The chemical problem on this DUF4468 domain-containing protein, from the Chryseobacterium group, is to cover aromatic and methionine side chains, spread over loops and an adjoining helix, while satisfying the polar groups among them. All structures and binding effects here are computed, not measured, and may be mistaken.

Target sequence: MKKLLFGLFIFIFSVSFAQDKLSYSLIVKVDSLTKKEVLFDRVSNRMASLYGSNFKYEKDVIISDRNQGIIKLKFSKPYHKGDAFSNVAGDIFFTMTFLFKDGKSKIDLSDFEHVGNASMGVILNTEDYPYSNYKMFKGTMNKNWKNLRAYLDESKDSLLDLGESIVKKPGEAENNNW

Starting minibinder, with three helices: EPPLTEEEMERYADEIEAIIDEADEEGGAFLPEQRRRVRELFEYLLRHAPNDPELEARLRFFAAMVLND

Modelled complex:
Amino acid sequence: MKKLLFGLFIFIFSVSFAQDKLSYSLIVKVDSLTKKEVLFDRVSNRMASLYGSNFKYEKDVIISDRNQGIIKLKFSKPYHKGDAFSNVAGDIFFTMTFLFKDGKSKIDLSDFEHVGNASMGVILNTEDYPYSNYKMFKGTMNKNWKNLRAYLDESKDSLLDLGESIVKKPGEAENNNW
Amino acid sequence: EPPLTEEEMERYADEIEAIIDEADEEGGAFLPEQRRRVRELFEYLLRHAPNDPELEARLRFFAAMVLND
Repeated sequence: MKKLLFGLFIFIFSVSFAQDKLSYSLIVKVDSLTKKEVLFDRVSNRMASLYGSNFKYEKDVIISDRNQGIIKLKFSKPYHKGDAFSNVAGDIFFTMTFLFKDGKSKIDLSDFEHVGNASMGVILNTEDYPYSNYKMFKGTMNKNWKNLRAYLDESKDSLLDLGESIVKKPGEAENNNW
Repeated sequence: EPPLTEEEMERYADEIEAIIDEADEEGGAFLPEQRRRVRELFEYLLRHAPNDPELEARLRFFAAMVLND
């Protein structure tokens, strides 16, 4: 009886520590006759608009490969969510990756990292703050982590919608009937 | 005097978190008295913690975050 309860406890504890990096994704479907190269060209021509006036190709474009059908972009967002008692203001870095196939694109948001006055680090898909080697301030860090995760969960759809819009809208030359 | 044990350090950290929770409930800012006590507790932890560079870095990380210095 005691050995069985101990075994169950260890198993549950071990399962609780399995962790993956945070990511979000969207499959954007378009007309099946639209070739992947056309979808690539839409994004390649429009990706600067995702940055406003701040786009710098050599800094922001990690991968642009028309033959493999991939564009990978580096982004940062300010993170202003902070309490008077928890200065975790800083920046969230992440990547937006477009994969292209005929008639569809996959958009991934991934590689999230928080860097700030008190950096929370690489953002894992966990409910609790995962980087505590000490019990001290676990409650405070869990609260900060929950707020960071909620901010990203609230922000993700807007970011994916922007990516979707530049994939879906035909280029002017694509629809010319001449 | 021997360094603080992990259990002793946890008790001081718990006191700091209790002060944070109290201040958060009362209006979202430390009273001057609360801020002084929190600073005293962090200084005591840094002075008396075991000589471990990773632990010192962690304590300084928390102090910077909480005191916003």

Residues numbered up to 69 belong to the binder, and all higher numbers to the target. Each round modifies the parent sequence, the best design so far, and is compared with it.

Round 1 replaces E to Y at position 17, E to Q at position 54 and L to M at position 55. In the first helix, E17 lies against target F137 and hydrogen bonds to T140 and the backbone of G139 and T140. In the third, E54 grazes N133 and Y134, and L55 rests on Y134. The replacements leave a much weaker predicted binder, with no reliable pose. Losing the glutamate's hydrogen bonds is a plausible cause, though the three changes cannot be separated.

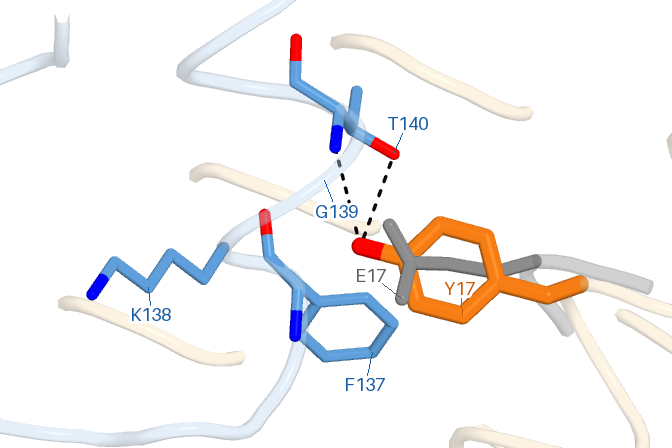
E to Y at position 17 near target F137, G139 and T140, with the old side chain gray, the new one orange and target residues blue. Only one of the repeated predictions is pictured each time, with dashes for its possible hydrogen bonds; some don't hold up in repeat predictions, and the text doesn't count them.

Round 2 changes F to Y at position 61, where the third helix meets target A118 and M141. Following this replacement, the binder is predicted to bind more strongly. Y61 keeps both contacts and hydrogen bonds to the backbone of A118 and S119, although E17 loses its bond to G139. The added hydroxyl probably gives the loop a polar partner without sacrificing ring packing. This becomes the parent sequence.

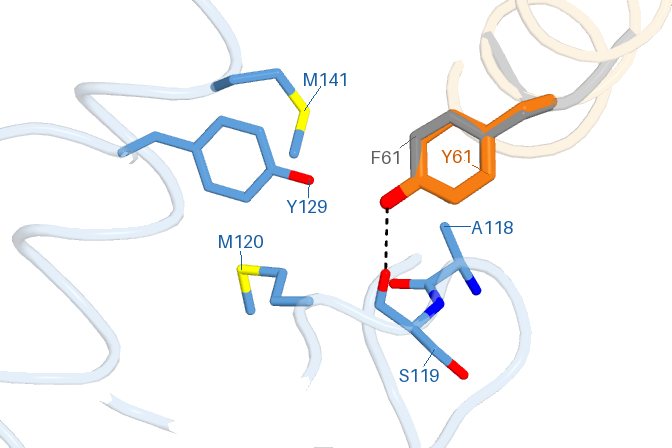
F to Y at position 61, with target A118, S119 and M141.

Round 3 combines F to S at position 42 with L to F at position 55. F42 reaches target F137 from the second helix, and L55 sits against Y134. Predicted affinity worsens sharply, and the complex cannot be modelled with confidence. Serine may leave a gap beside F137, or the new ring may crowd Y134.

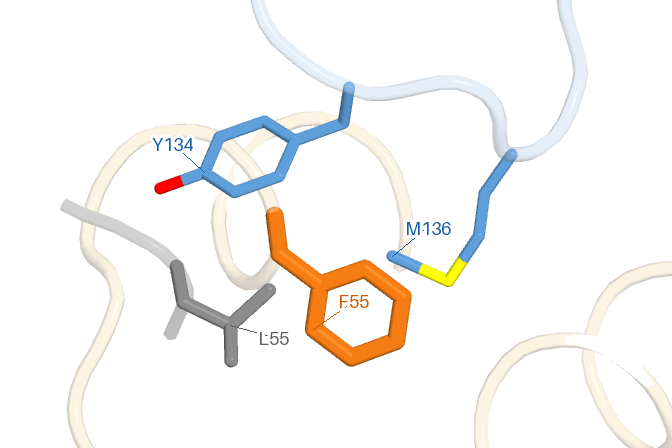
L to F at position 55, laid onto the earlier pose beside target Y134 and M136.

Round 4 brings E to K at position 17 and F to A at position 62. E17 hydrogen bonds to target T140, while F62 contacts F137 and M141 from the third helix. Modelled binding deteriorates greatly, leaving no dependable pose. Lysine cannot accept hydrogen bonds as a carboxylate does, and alanine removes most of a packing surface, so either could be responsible.

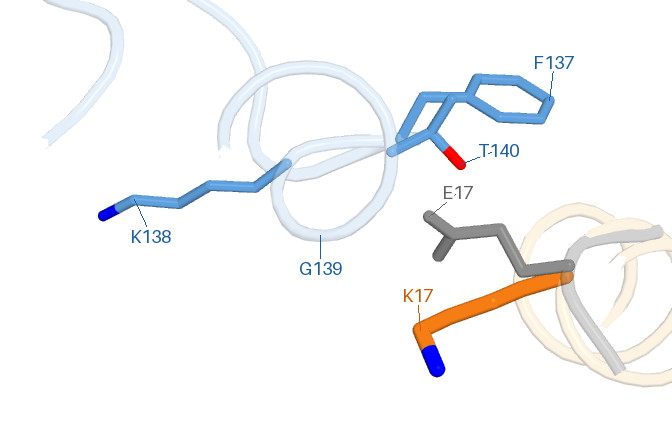
E to K at position 17, laid onto the earlier pose near target F137, G139 and T140.

Round 5 alters the third helix: R to F at position 58, F to Q at position 62 and A to L at position 64. R58 touches target Y134, F62 touches F137 and M141, and A64 has no lasting contact. Together, these replacements help predicted binding. F58 spans Y134, M136, F137 and M141, Q62 keeps its predecessor's partners, and L64 reaches N117 and A118 while its backbone hydrogen bonds to N87. E17 regains its bond to G139, whereas Y61 loses its bond to A118 and L59 its contact with M136. Broader hydrophobic coverage likely outweighs the losses, though no single replacement can take the credit. All three enter the parent sequence.

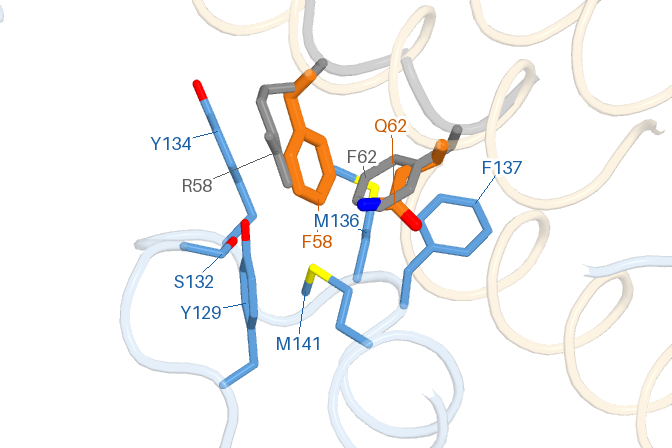
R to F at position 58 and F to Q at position 62, with target Y134, M136, F137 and M141.

Round 6 tries M to L at position 9, F to V at position 58 and Y to I at position 61. M9, in the first helix, only brushes target M136, F58 covers the patch around F137, and Y61 engages A118 and S119. Judged against the parent sequence, this variant's predicted hold is far looser. L9 settles against M136, but V58 and I61 merely skim the surface, and E17 loses both backbone hydrogen bonds. New bonds from D52 and E54 to target Y134 and N133 do not compensate. The smaller, branched side chains probably cannot fill the space the rings occupied.

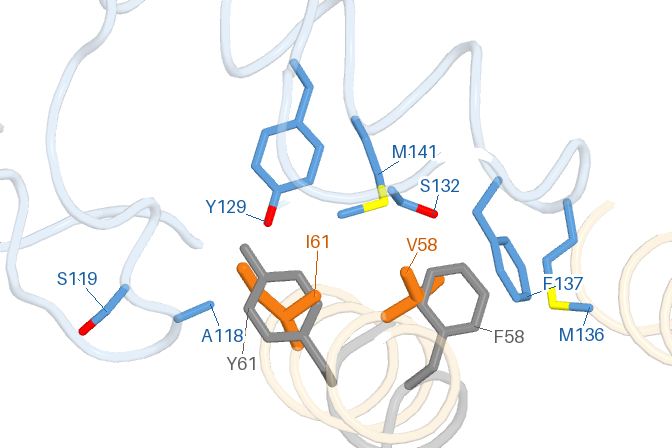
F to V at position 58 and Y to I at position 61, with target A118, S119, M136, F137 and M141.

Round 7 makes only M to L at position 9, on the fringe of target M136. It leaves an about equally good binder in the prediction. Leucine's contact is just as faint, which points to positions 58 and 61 as the source of the previous loss. The parent sequence keeps M9.

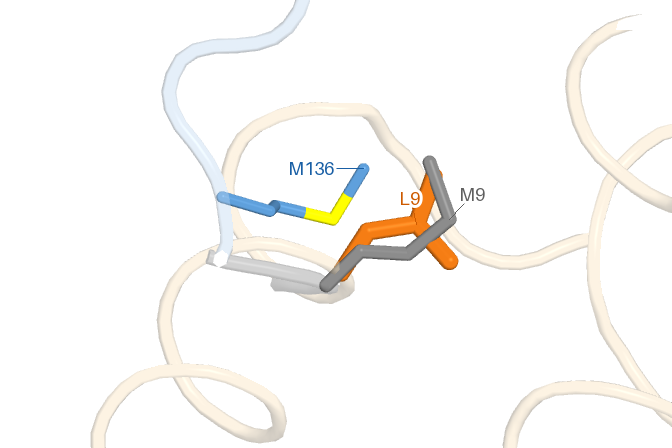
M to L at position 9, beside target M136.

Round 8 pairs E to R at position 10 with E to V at position 17. E10 lies against target K135, and E17 bonds to G139 and T140. Afterwards, the binder is expected to bind much more weakly, and its placement is uncertain. Arginine could repel K135, and valine's side chain offers no hydrogen bonds, but their separate effects are unknown.

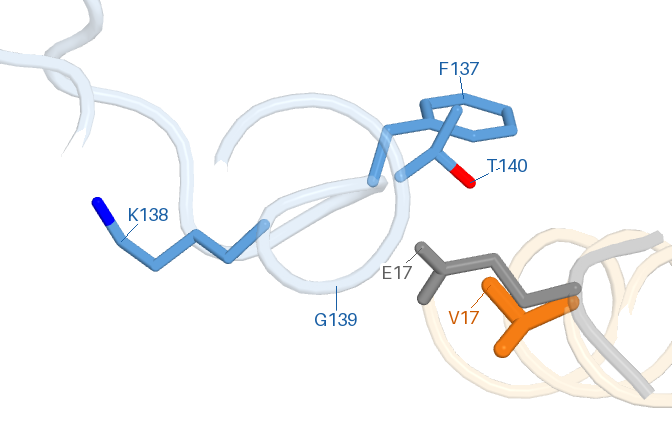
E to V at position 17, laid onto the earlier pose near target F137, G139 and T140.

Round 9 introduces E to I at position 10 and Y to L at position 61. E10 contacts target K135, while Y61 packs against A118 and S119 and bonds to the S119 backbone. Computed affinity worsens. I10 still touches K135, but L61 retains only A118, and L64 loses its backbone bond to N87. Losing tyrosine's reach and hydroxyl is a likely cost, though removing an acid near K135 may also matter.

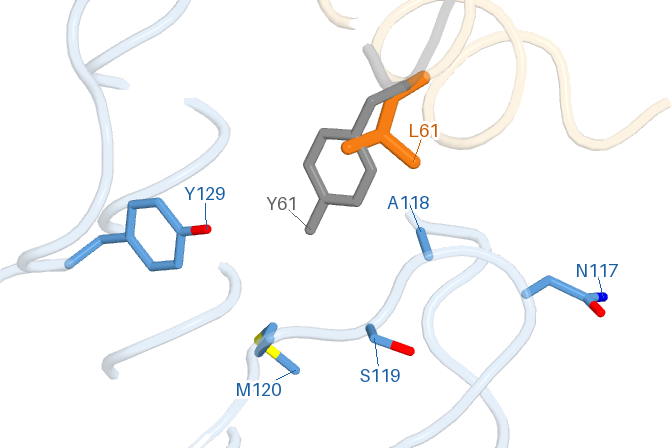
Y to L at position 61, with target N117, A118 and S119.

Round 10 changes E to D at position 17, shortening the acid that meets target F137, G139 and T140. Predicted binding deteriorates. D17 keeps the F137 contact and the bond to T140's side chain, but loses both backbone bonds, and L64's bond to N87 also disappears. G139 and T140 lie near the start of a helix, where exposed backbone NH groups suit a carboxylate. Aspartate seems too short to reach them.

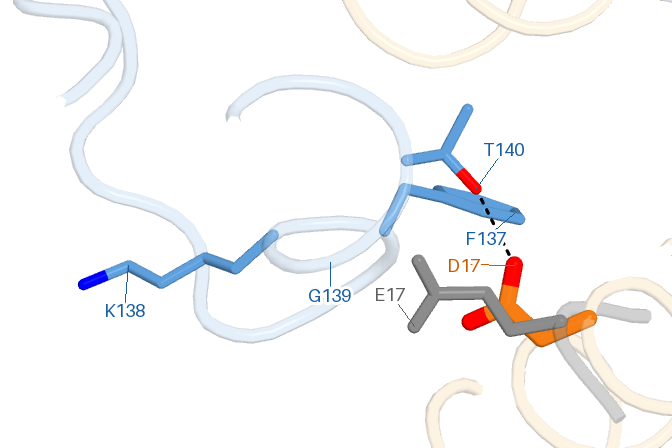
E to D at position 17, with target F137, G139 and T140.

Round 11 tests E to I at position 17, in the same spot beside target F137, G139 and T140. This hurts predicted binding severely, and no trustworthy pose emerges. Since it is the only replacement, position 17 accounts for the loss. Hydrophobic bulk apparently cannot substitute for the hydrogen bonds, which also fits the variants carrying tyrosine, lysine or valine here.

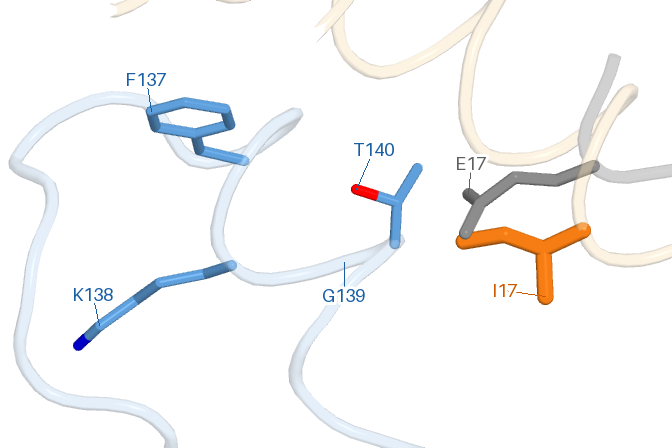
E to I at position 17, with target F137, G139 and T140.

Round 12 combines M to L at position 9, at the edge of target M136, with E to D at position 17, which bonds to G139 and T140. The modelled hold is looser than the parent sequence's. L9 hardly meets M136, and D17 again bonds only to T140's side chain, supporting the inference that the acid's length matters.

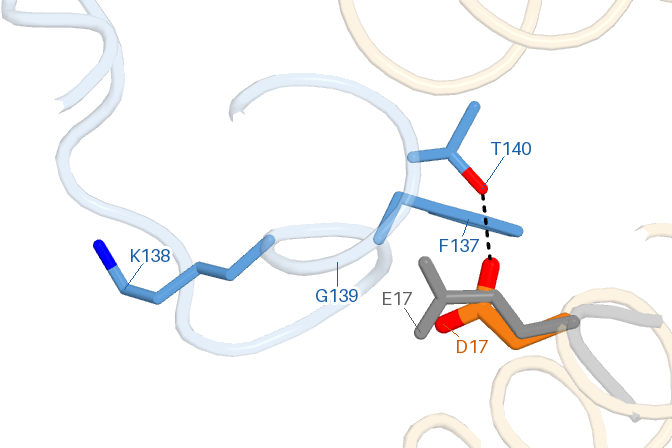
E to D at position 17, near target F137, G139 and T140.

Round 13 makes M to F at position 65 and N to G at position 68. M65, in the third helix, contacts target V88 and A118 and shares a backbone hydrogen bond with N87. N68, in the tail, now only grazes N87. The pair leaves a stronger predicted binder. F65 preserves those interactions and adds S86, M120, T140, M141 and N144, while G68 remains marginal. An unfavorable approach between binder D24 and target D83 also disappears. The ring probably fills the space between loops and helix better, although it is not tested alone. Both replacements join the parent sequence.

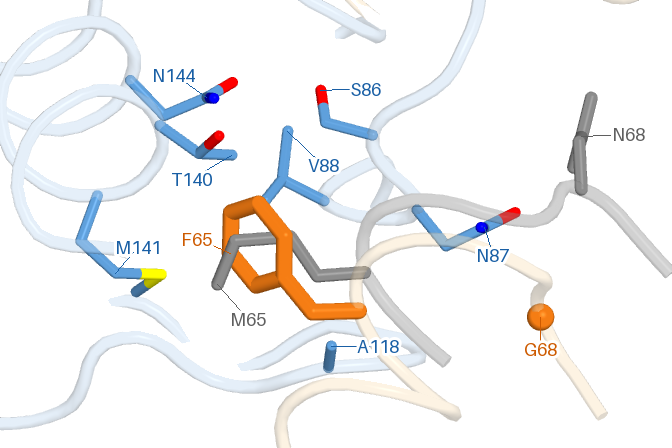
M to F at position 65 and N to G at position 68, with target N87, V88, A118, M141 and N144.

Round 14 brings M to L at position 9, E to N at position 43 and N to P at position 51. M9 brushes target M136, while E43 in the second helix and N51 in a loop make no persistent contact. The binder is predicted to bind about as strongly as before. The new residues stay equally peripheral, which likely explains the result, and none is kept.

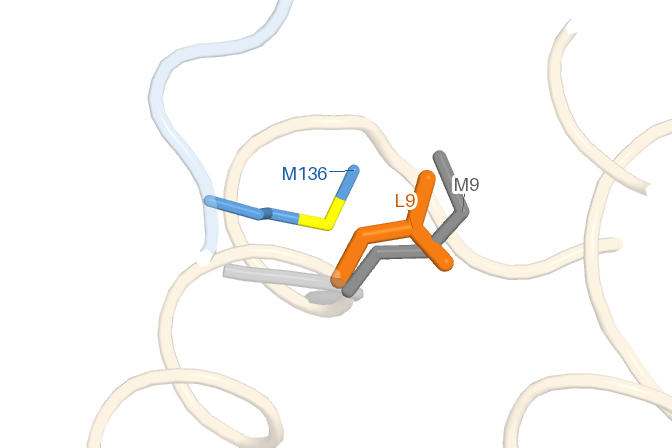
M to L at position 9, next to target M136.

Round 15 changes E to S at position 1 and R to A at position 36, at the chain's start and in the second helix, neither in steady contact with the target. Predicted affinity is roughly maintained. S1 and A36 also stay off the interface, so the lost charges seem unimportant, and the parent sequence stands.

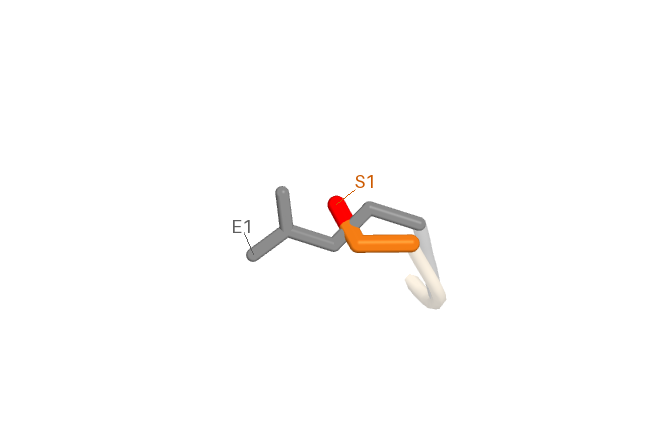
E to S at position 1, with no target residue close enough to draw.

The best design comes from round 13 and carries F58, Y61, Q62, L64, F65 and G68. Its interface is modelled confidently, and it is predicted to bind far better than the starting design.

Final sequence: EPPLTEEEMERYADEIEAIIDEADEEGGAFLPEQRRRVRELFEYLLRHAPNDPELEAFLRYQALFVLGD

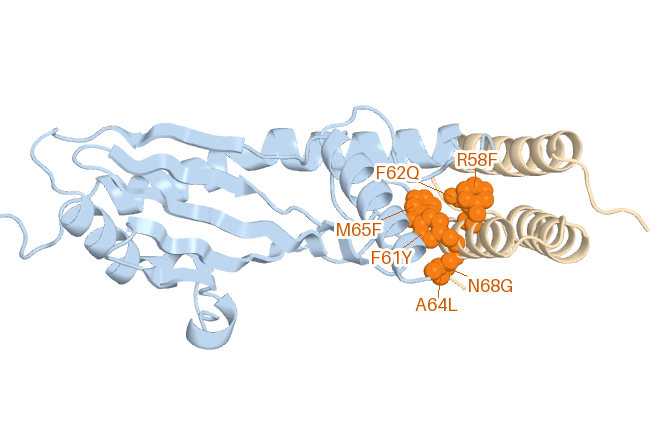
The final complex, with the target pale blue, the binder pale orange and side chains that differ from the start as orange spheres.

The predictions favor a binder with glutamate at position 17, long enough to reach the target backbone at G139 and T140, and tyrosine at position 61 to pack on A118 and bond to S119. They also favor phenylalanine at 58, over Y134, M136 and F137, and at 65, between V88, M120 and M141, with glutamine at 62 and leucine at 64 alongside, though the evidence for these comes from combined replacements. Binder I20, F30 and D24 cover target F85, and D24 pairs with K143, but these positions remain untested. Positions 1, 9, 36, 43 and 51 tolerate the replacements tried. The predictions argue against shortening or removing the acid at 17, trading the rings at 58 and 61 for aliphatic side chains, or combining serine at 42 with phenylalanine at 55.